# A nanobody against Deferribacter molybdenum cofactor biosynthesis protein D

This site on molybdenum cofactor biosynthesis protein D from Deferribacter posed a problem of mixed chemistry. Aromatic rings lay among acids, lysines and amides, spread over helix, strand and loop, so a binder had to cover hydrophobic surface while satisfying the polar groups around it.

Target sequence: MIKVKAFADLTKYISKDGKFETFFDNQGKSVRVKDIVDFYNIPLNDIKIILVNGKDASLETEVNDNDTVTFFSPVGGG

Starting nanobody (VHH, 126 residues): QVQLVESGGGLVQAGDSLRLSCAASGRTSSLSGMAWFRQAPGKEREFVAAISFSLELTYYADSVRGRFTISKDNAKNTVNLRMNSLKSEDTAIYYCAATTGFRYGGPYPAESYDYWGQGTQVTVSS

Residues are numbered sequentially along each chain, without an antibody numbering scheme. Every structure and outcome here reflects a prediction model's view of the interface, and none came from an experiment.

At the start, the binder's CDR2 lay against the target's Phe24 to Lys29 stretch and the helix bearing Asp35 and Phe39. CDR3 reached the target's Phe39, Asn41, Asp25 and Tyr13 to Lys16. Each design was made from the best so far, the incumbent, and compared with it.

## Around the target's Asp25 and Phe39

Swapping in Y59R+F102Y was predicted to leave a far weaker binder. The binder's Tyr59 had hydrogen-bonded to the target's Asp25 backbone and rested against Asp25, Gln27 and Phe39. The binder's Phe102 had met that same Phe39 through both packing and a backbone hydrogen bond. The new design could not be placed reliably, and either mutation could have been responsible.

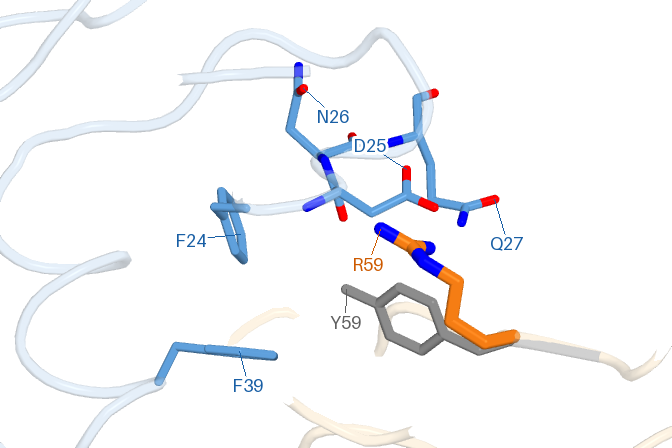
Y59R laid onto the earlier pose near target Asp25, Gln27 and Phe39, with the old side chain gray, the new one orange and target residues blue. These views use one predicted model apiece and draw its polar contacts as dashes; the text counts only contacts that most of the models share.

On the prediction, Y108R would make binding much weaker. Tyr108 in CDR3 had hydrogen-bonded to the target's Asp25. Arginine can pair with an aspartate, but no dependable pose emerged, so a complementary charge was apparently not enough here.

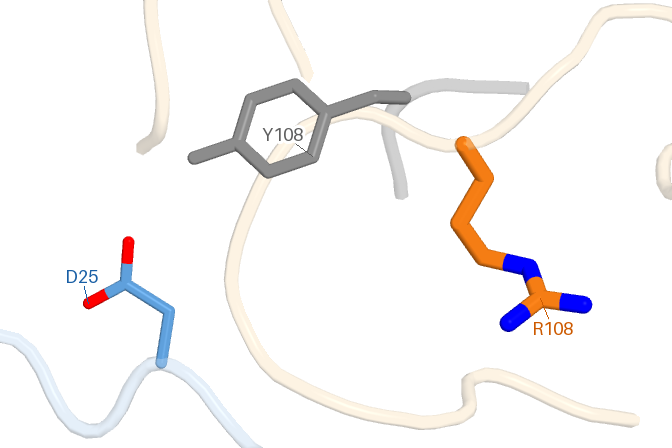
Y108R laid onto the earlier pose beside target Asp25.

Per the model, S32G+G105L probably lowered affinity. Ser32 in CDR1 had only grazed the target's Asp38, Phe39 and Asn41, as Gly105 in CDR3 had grazed Ile14, Thr22 and Phe23. The pose became uncertain. Adding one glycine and removing another may have changed the loops' shapes, although the contacts offered no explanation.

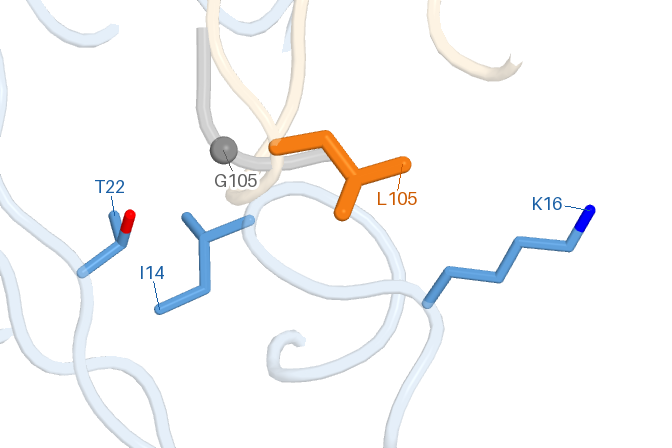
G105L laid onto the earlier pose near target Ile14, Lys16 and Thr22.

The binder was next altered by G101P, and its predicted grip loosened. Gly101 had sat lightly against the target's Phe39, Tyr40 and Asn41, between two CDR3 residues that made backbone hydrogen bonds to the target. Proline may have restricted that stretch of backbone, but the pose was too doubtful to tell.

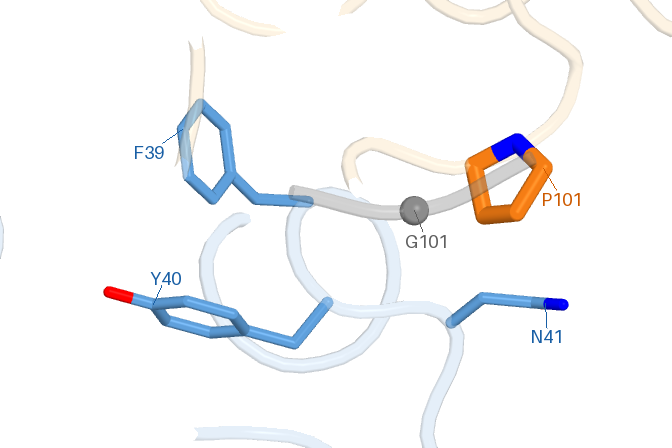
G101P near target Phe39, Tyr40 and Asn41.

For the binder carrying S54Y+R103F, the computed association was strongly disfavored relative to the incumbent. Ser54 in CDR2 had skimmed the target's Asp35, Asp38 and Phe39, while Arg103 in CDR3 had leaned on its Tyr13. Two polar side chains became aromatic, and the model found no convincing placement that might have separated their effects.

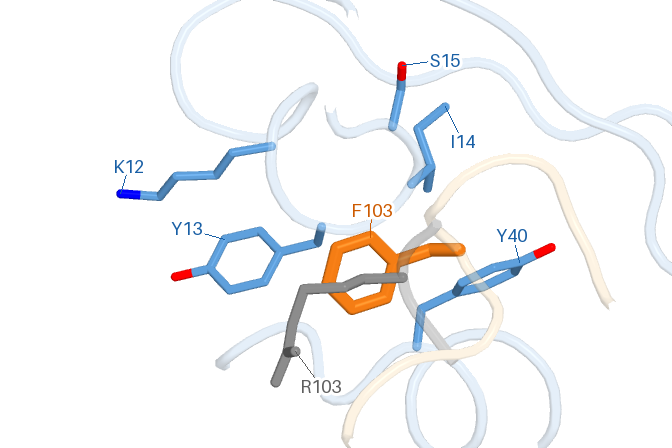
R103F near target Lys12, Tyr13, Ser15 and Tyr40.

## The Asp35 to Phe39 helix and neighboring loops

Swapping in S32T was expected to leave an about equally good binder. Like serine, threonine only brushed the target's Asp38 and Phe39. The binder's Arg103 gained a hydrogen bond to the target's Asn41 backbone, to no evident benefit, and the starting design remained the incumbent.

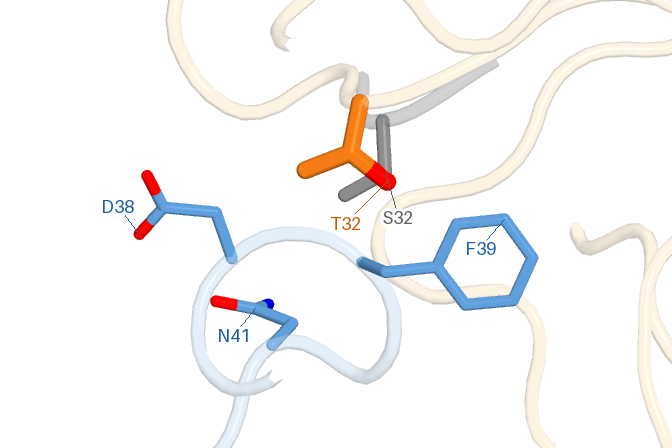
S32T near target Asp38, Phe39 and Asn41.

On the prediction, S52F would make binding stronger. Both the old and new CDR2 side chains lay against the target's Phe39, but a ring offers far more hydrophobic surface than serine, which plausibly explained the gain. The binder's Tyr104 lost its contact with the target's Ser15. This design became the incumbent.

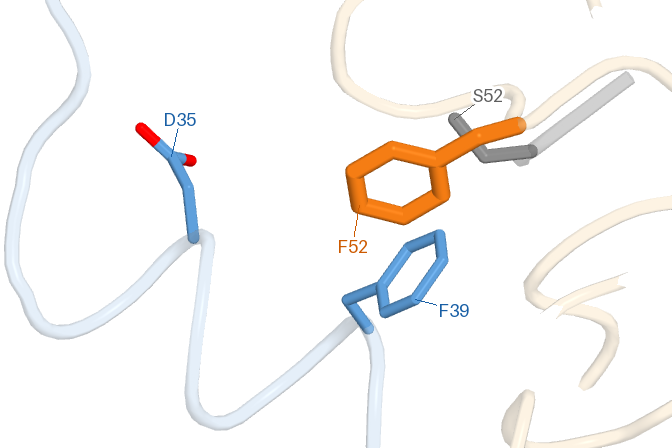
S52F beside target Asp35 and Phe39.

Per the model, L57M+Y104S probably boosted affinity. The binder's Leu57 had contacted the target's Phe24, Asn26, Gln27 and Lys29, whereas Met57 kept only Asn26 and Gln27. Ser104 in CDR3 met the target's Lys16, as tyrosine had. These contacts did not account for the improvement, and neither mutation could be credited alone. Both were carried forward.

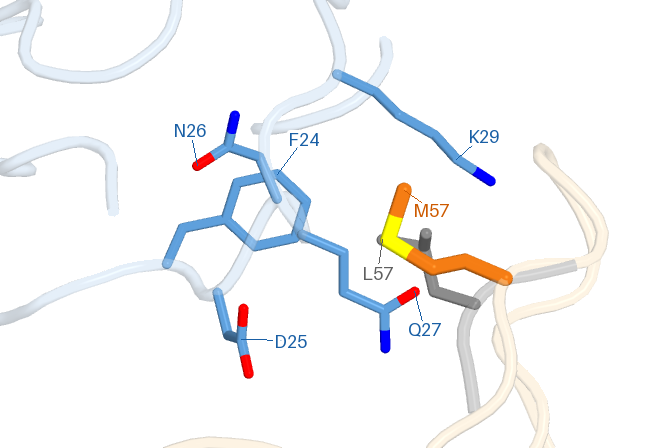
L57M beside the target's Phe24 to Lys29 stretch.

The binder was then altered by S32R, which tightened its modelled grip. In the incumbent, Ser32 had come to hydrogen-bond to the target's Asp38 backbone. Arginine kept that bond, lay against the target's Asp38 and Asn41, and added a salt bridge to the former and a hydrogen bond to the latter. Its reach and positive charge seemed well suited to this polar end of the helix, and it was retained.

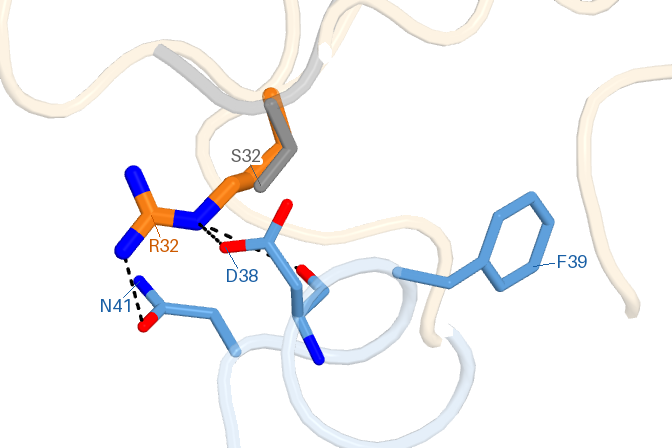
S32R with target Asp38, Phe39 and Asn41.

For the binder carrying S54R+P107Y, the predicted association was favored over the incumbent. The binder's Ser54 had hardly reached the target's Asp35 and Asp38. Arg54 settled against both and formed a salt bridge with Asp35, although it also approached the target's positively charged Lys34. Tyr107 in CDR3 made only glancing contact with the target's Asp25 and Phe39, little more than proline had.

Elsewhere, the binder's Phe52 gained contact with the target's Phe24, while Met57 lost the target's Gln27 and Tyr108 lost its bond to Asp25, so that bond was apparently dispensable. The salt bridge was a plausible source of the gain, but neither mutation was tested alone. The pair entered the incumbent.

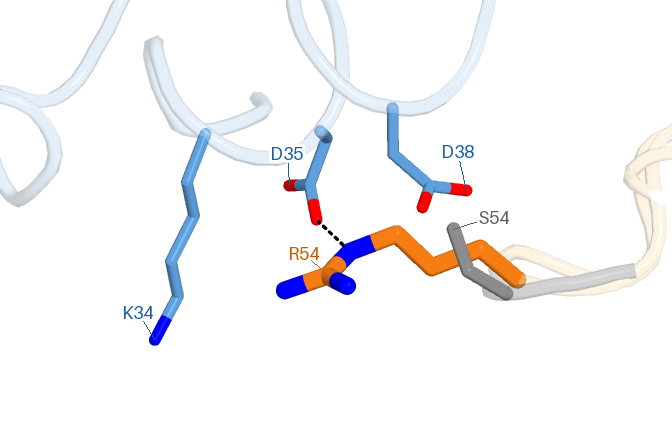
S54R with target Lys34, Asp35 and Asp38.

## The target's Asp38 and the Asp25 loop

Swapping in R32D+Y59R was predicted to leave a much weaker binder. Aspartate put a negative charge where the binder's Arg32 had paired with the target's Asp38, and the Tyr59 ring that had rested on the target's Asp25 and Gln27 was removed. Either change could have hurt, and no trustworthy pose remained.

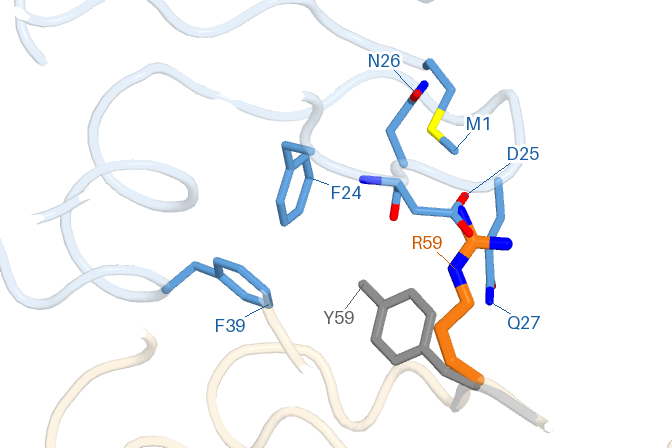
Y59R laid onto the earlier pose near target Phe24, Asp25, Gln27 and Phe39.

On the prediction, R32F+T58N would make binding far weaker. Phenylalanine could not reproduce the side-chain bonds from the binder's Arg32 to the target's Asp38 and Asn41. Thr58 in CDR2 had bonded to the target's Gln27 through its backbone, which asparagine could in principle also do. That cast suspicion on R32F, but the pose was unresolved and the mutations were not separated.

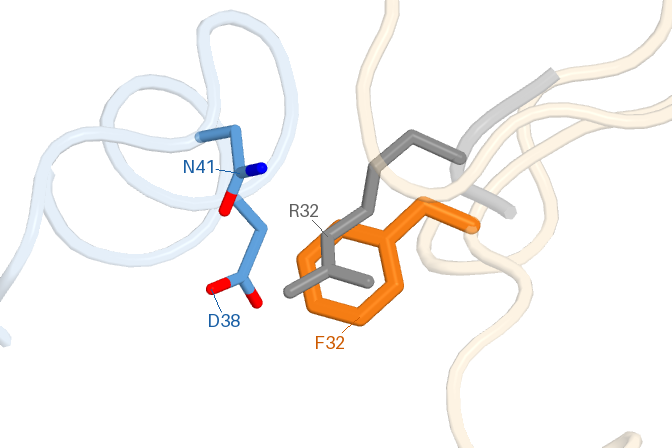
R32F near target Asp38 and Asn41.

Per the model, Y59L probably lowered affinity sharply. Leucine lost the tyrosine's hydrogen bond and packing at the target's Asp25, and only grazed Gln27. New contacts from the binder's Met57 to the target's Gln27, and from Tyr107 to Phe39, did not compensate. This single mutation suggested that the position needed tyrosine's ring, its hydroxyl or both.

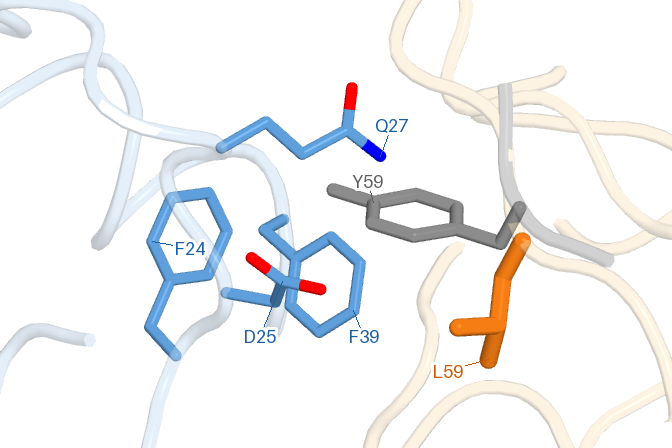
Y59L near target Phe24, Asp25, Gln27 and Phe39.

## CDR2 across the target's Phe24, Gln27 and Phe39

The binder was altered by F52V+Y107R, and its predicted grip loosened greatly. The binder's Phe52 had spanned the target's Phe24, Asp38 and Phe39, but valine reached only Phe39, and Met57 lost the target's Lys29. Arg107 made closer contact than tyrosine had and formed a salt bridge with the target's Asp25. Whatever that bridge contributed, it did not rescue the design.

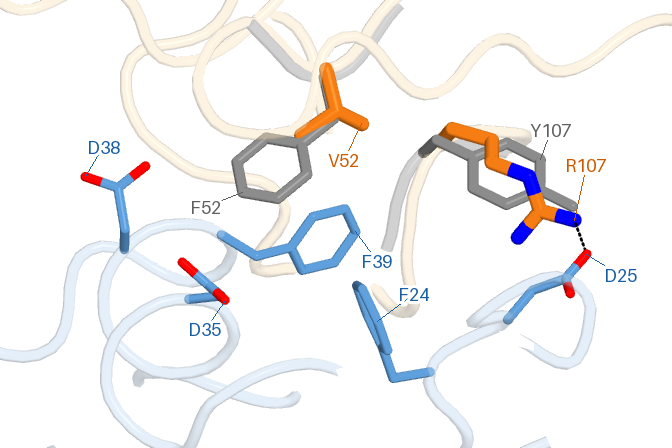
F52V+Y107R with target Phe24, Asp25, Asp38 and Phe39.

For the binder carrying T58P, the computed association was on par with the incumbent. The backbone hydrogen bond to the target's Gln27 survived, presumably through the carbonyl, since proline has no amide hydrogen. The binder's Met57 exchanged the target's Lys29 for Gln27, and its Glu111 gained contact with the target's Lys16. The mutation was not adopted.

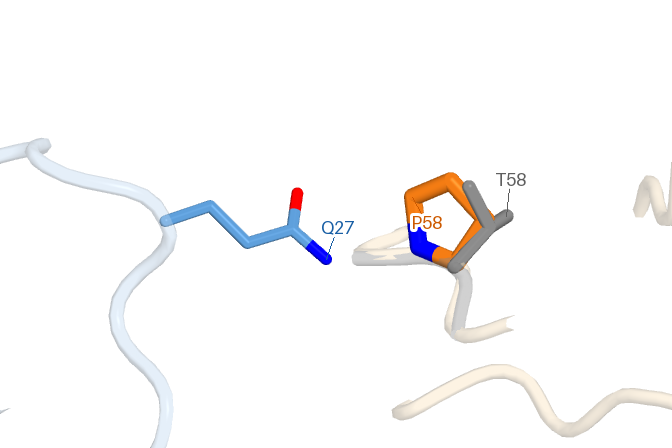
T58P beside target Gln27.

Swapping in Y59A+G101Y was expected to leave a far weaker binder. Like leucine, Ala59 lost the target's Asp25 and scarcely met Gln27. Tyr101 pressed against the target's Asn41, while the binder's Thr100 lost its backbone bond to that residue and Arg32 lost its packing there. The binder's Phe52 also left the target's Phe24, and Arg103 came near the like-charged Lys16. A new backbone bond from the binder's Ser104 to the target's Ile14 did not make up the difference. The result agreed with Y59L, although crowding by Tyr101 may have contributed.

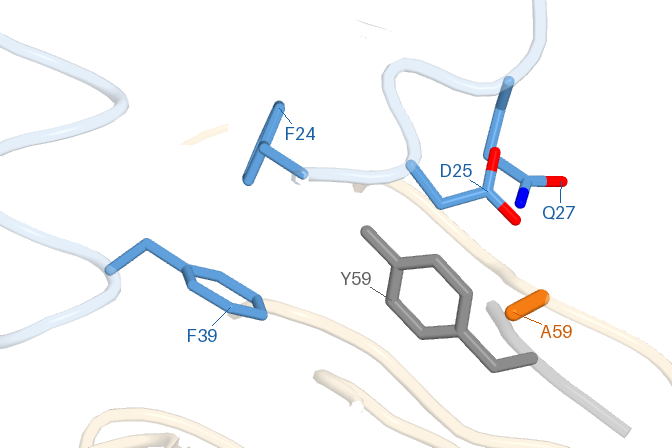
Y59A near target Phe24, Asp25, Gln27 and Phe39.

On the prediction, F52M would make binding weaker. Methionine still reached the target's Phe24 and Phe39 but no longer Asp38. The binder's Arg32 lost its bond to the Asp38 backbone, and Met57 shifted from the target's Lys29 to Gln27. A flexible chain seemed to fill this space less well than a flat ring.

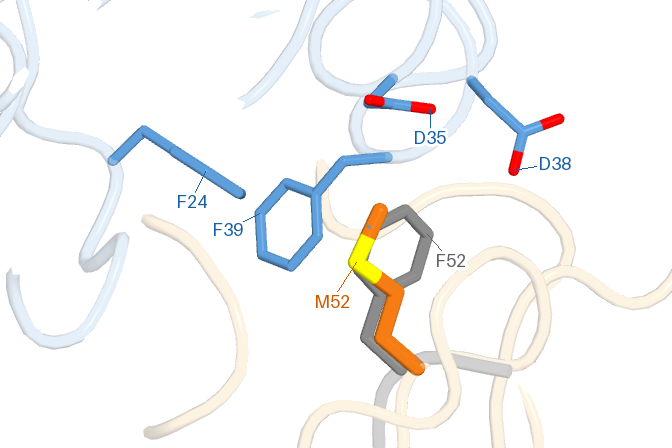
F52M with target Phe24, Asp35, Asp38 and Phe39.

Per the model, L55F probably lowered affinity by a wide margin. The binder's Leu55 had nestled against the target's Val31 and Asp35, whereas phenylalanine left Val31 and lay along Asp35, Asp38 and Phe39. The binder's Arg32, Phe52 and Met57 lost packing against the target's Asn41, Phe24 and Asn26, respectively. The larger ring appeared to unsettle the surrounding fit.

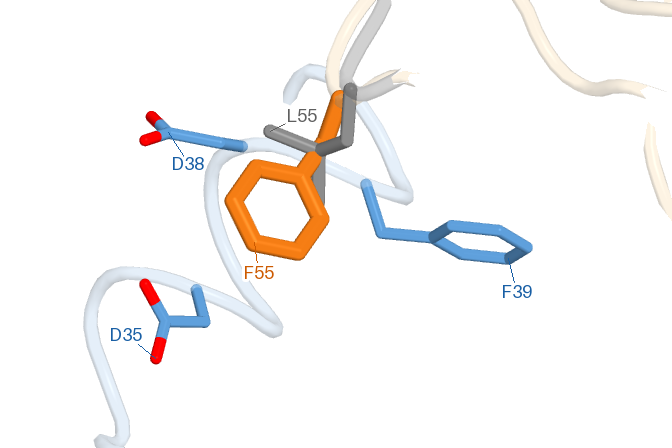
L55F near target Asp35, Asp38 and Phe39, with the old binder laid onto the new pose.

The binder was altered by F52T+L55V, and its modelled grip became much looser. Thr52 retained only the target's Phe39, and Val55 only its Asp35. The binder's Arg54 moved away from the target's Lys34 but lost its packing and salt bridge at Asp35. Shortening both side chains probably left CDR2 poorly supported, though their shares of the loss were unknown.

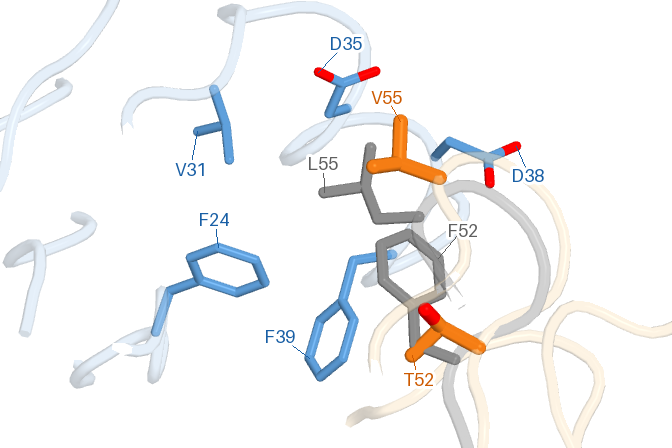
F52T+L55V with target Phe24, Val31, Asp35, Asp38 and Phe39.

## What the target wanted from a binder

The best design carried S32R+S52F+S54R+L57M+Y104S+P107Y. It was predicted to bind far better than the start, with a confidently modelled interface.

Final sequence: QVQLVESGGGLVQAGDSLRLSCAASGRTSSLRGMAWFRQAPGKEREFVAAIFFRLEMTYYADSVRGRFTISKDNAKNTVNLRMNSLKSEDTAIYYCAATTGFRSGGYYPAESYDYWGQGTQVTVSS

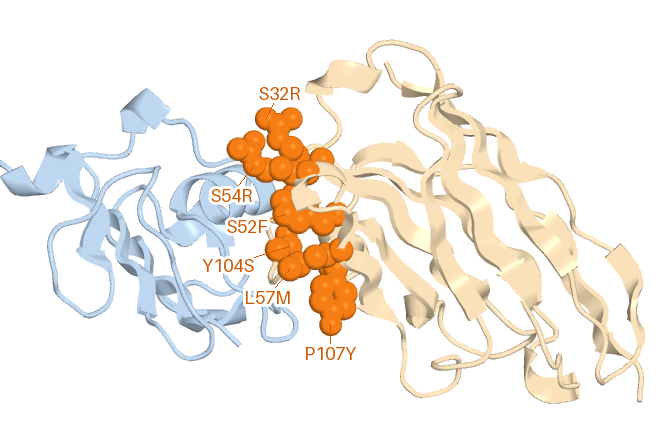
The final complex, with the target pale blue, the binder pale orange and side chains that differ from the start as orange spheres.

The predictions favored a hydrophobic center with polar contacts around it. On the binder, position 52 did best as phenylalanine, spanning the target's Phe24, Asp38 and Phe39. Position 55 suited leucine, against the target's Val31 and Asp35, and position 59 suited tyrosine, bonded to the target's Asp25 backbone. Arginine at 32 engaged the target's Asp38 and Asn41. Arginine at 54 paired with the target's Asp35, although its benefit, like those of the binder's Met57, Ser104 and Tyr107, was seen only in combination. In CDR3, Thr100, Phe102 and Arg103 supplied hydrogen bonds to the target's Ser15 and Phe39 to Asn41.

The predictions argued against replacing the binder's Tyr59, shrinking Phe52, enlarging Leu55 or putting proline at 101. Designs that gave up Arg32 also fared badly, though each carried a second mutation. Positive charge was not favored everywhere near an acid: every design with arginine at 59, 107 or 108, close to the target's Asp25, was predicted to bind far more weakly.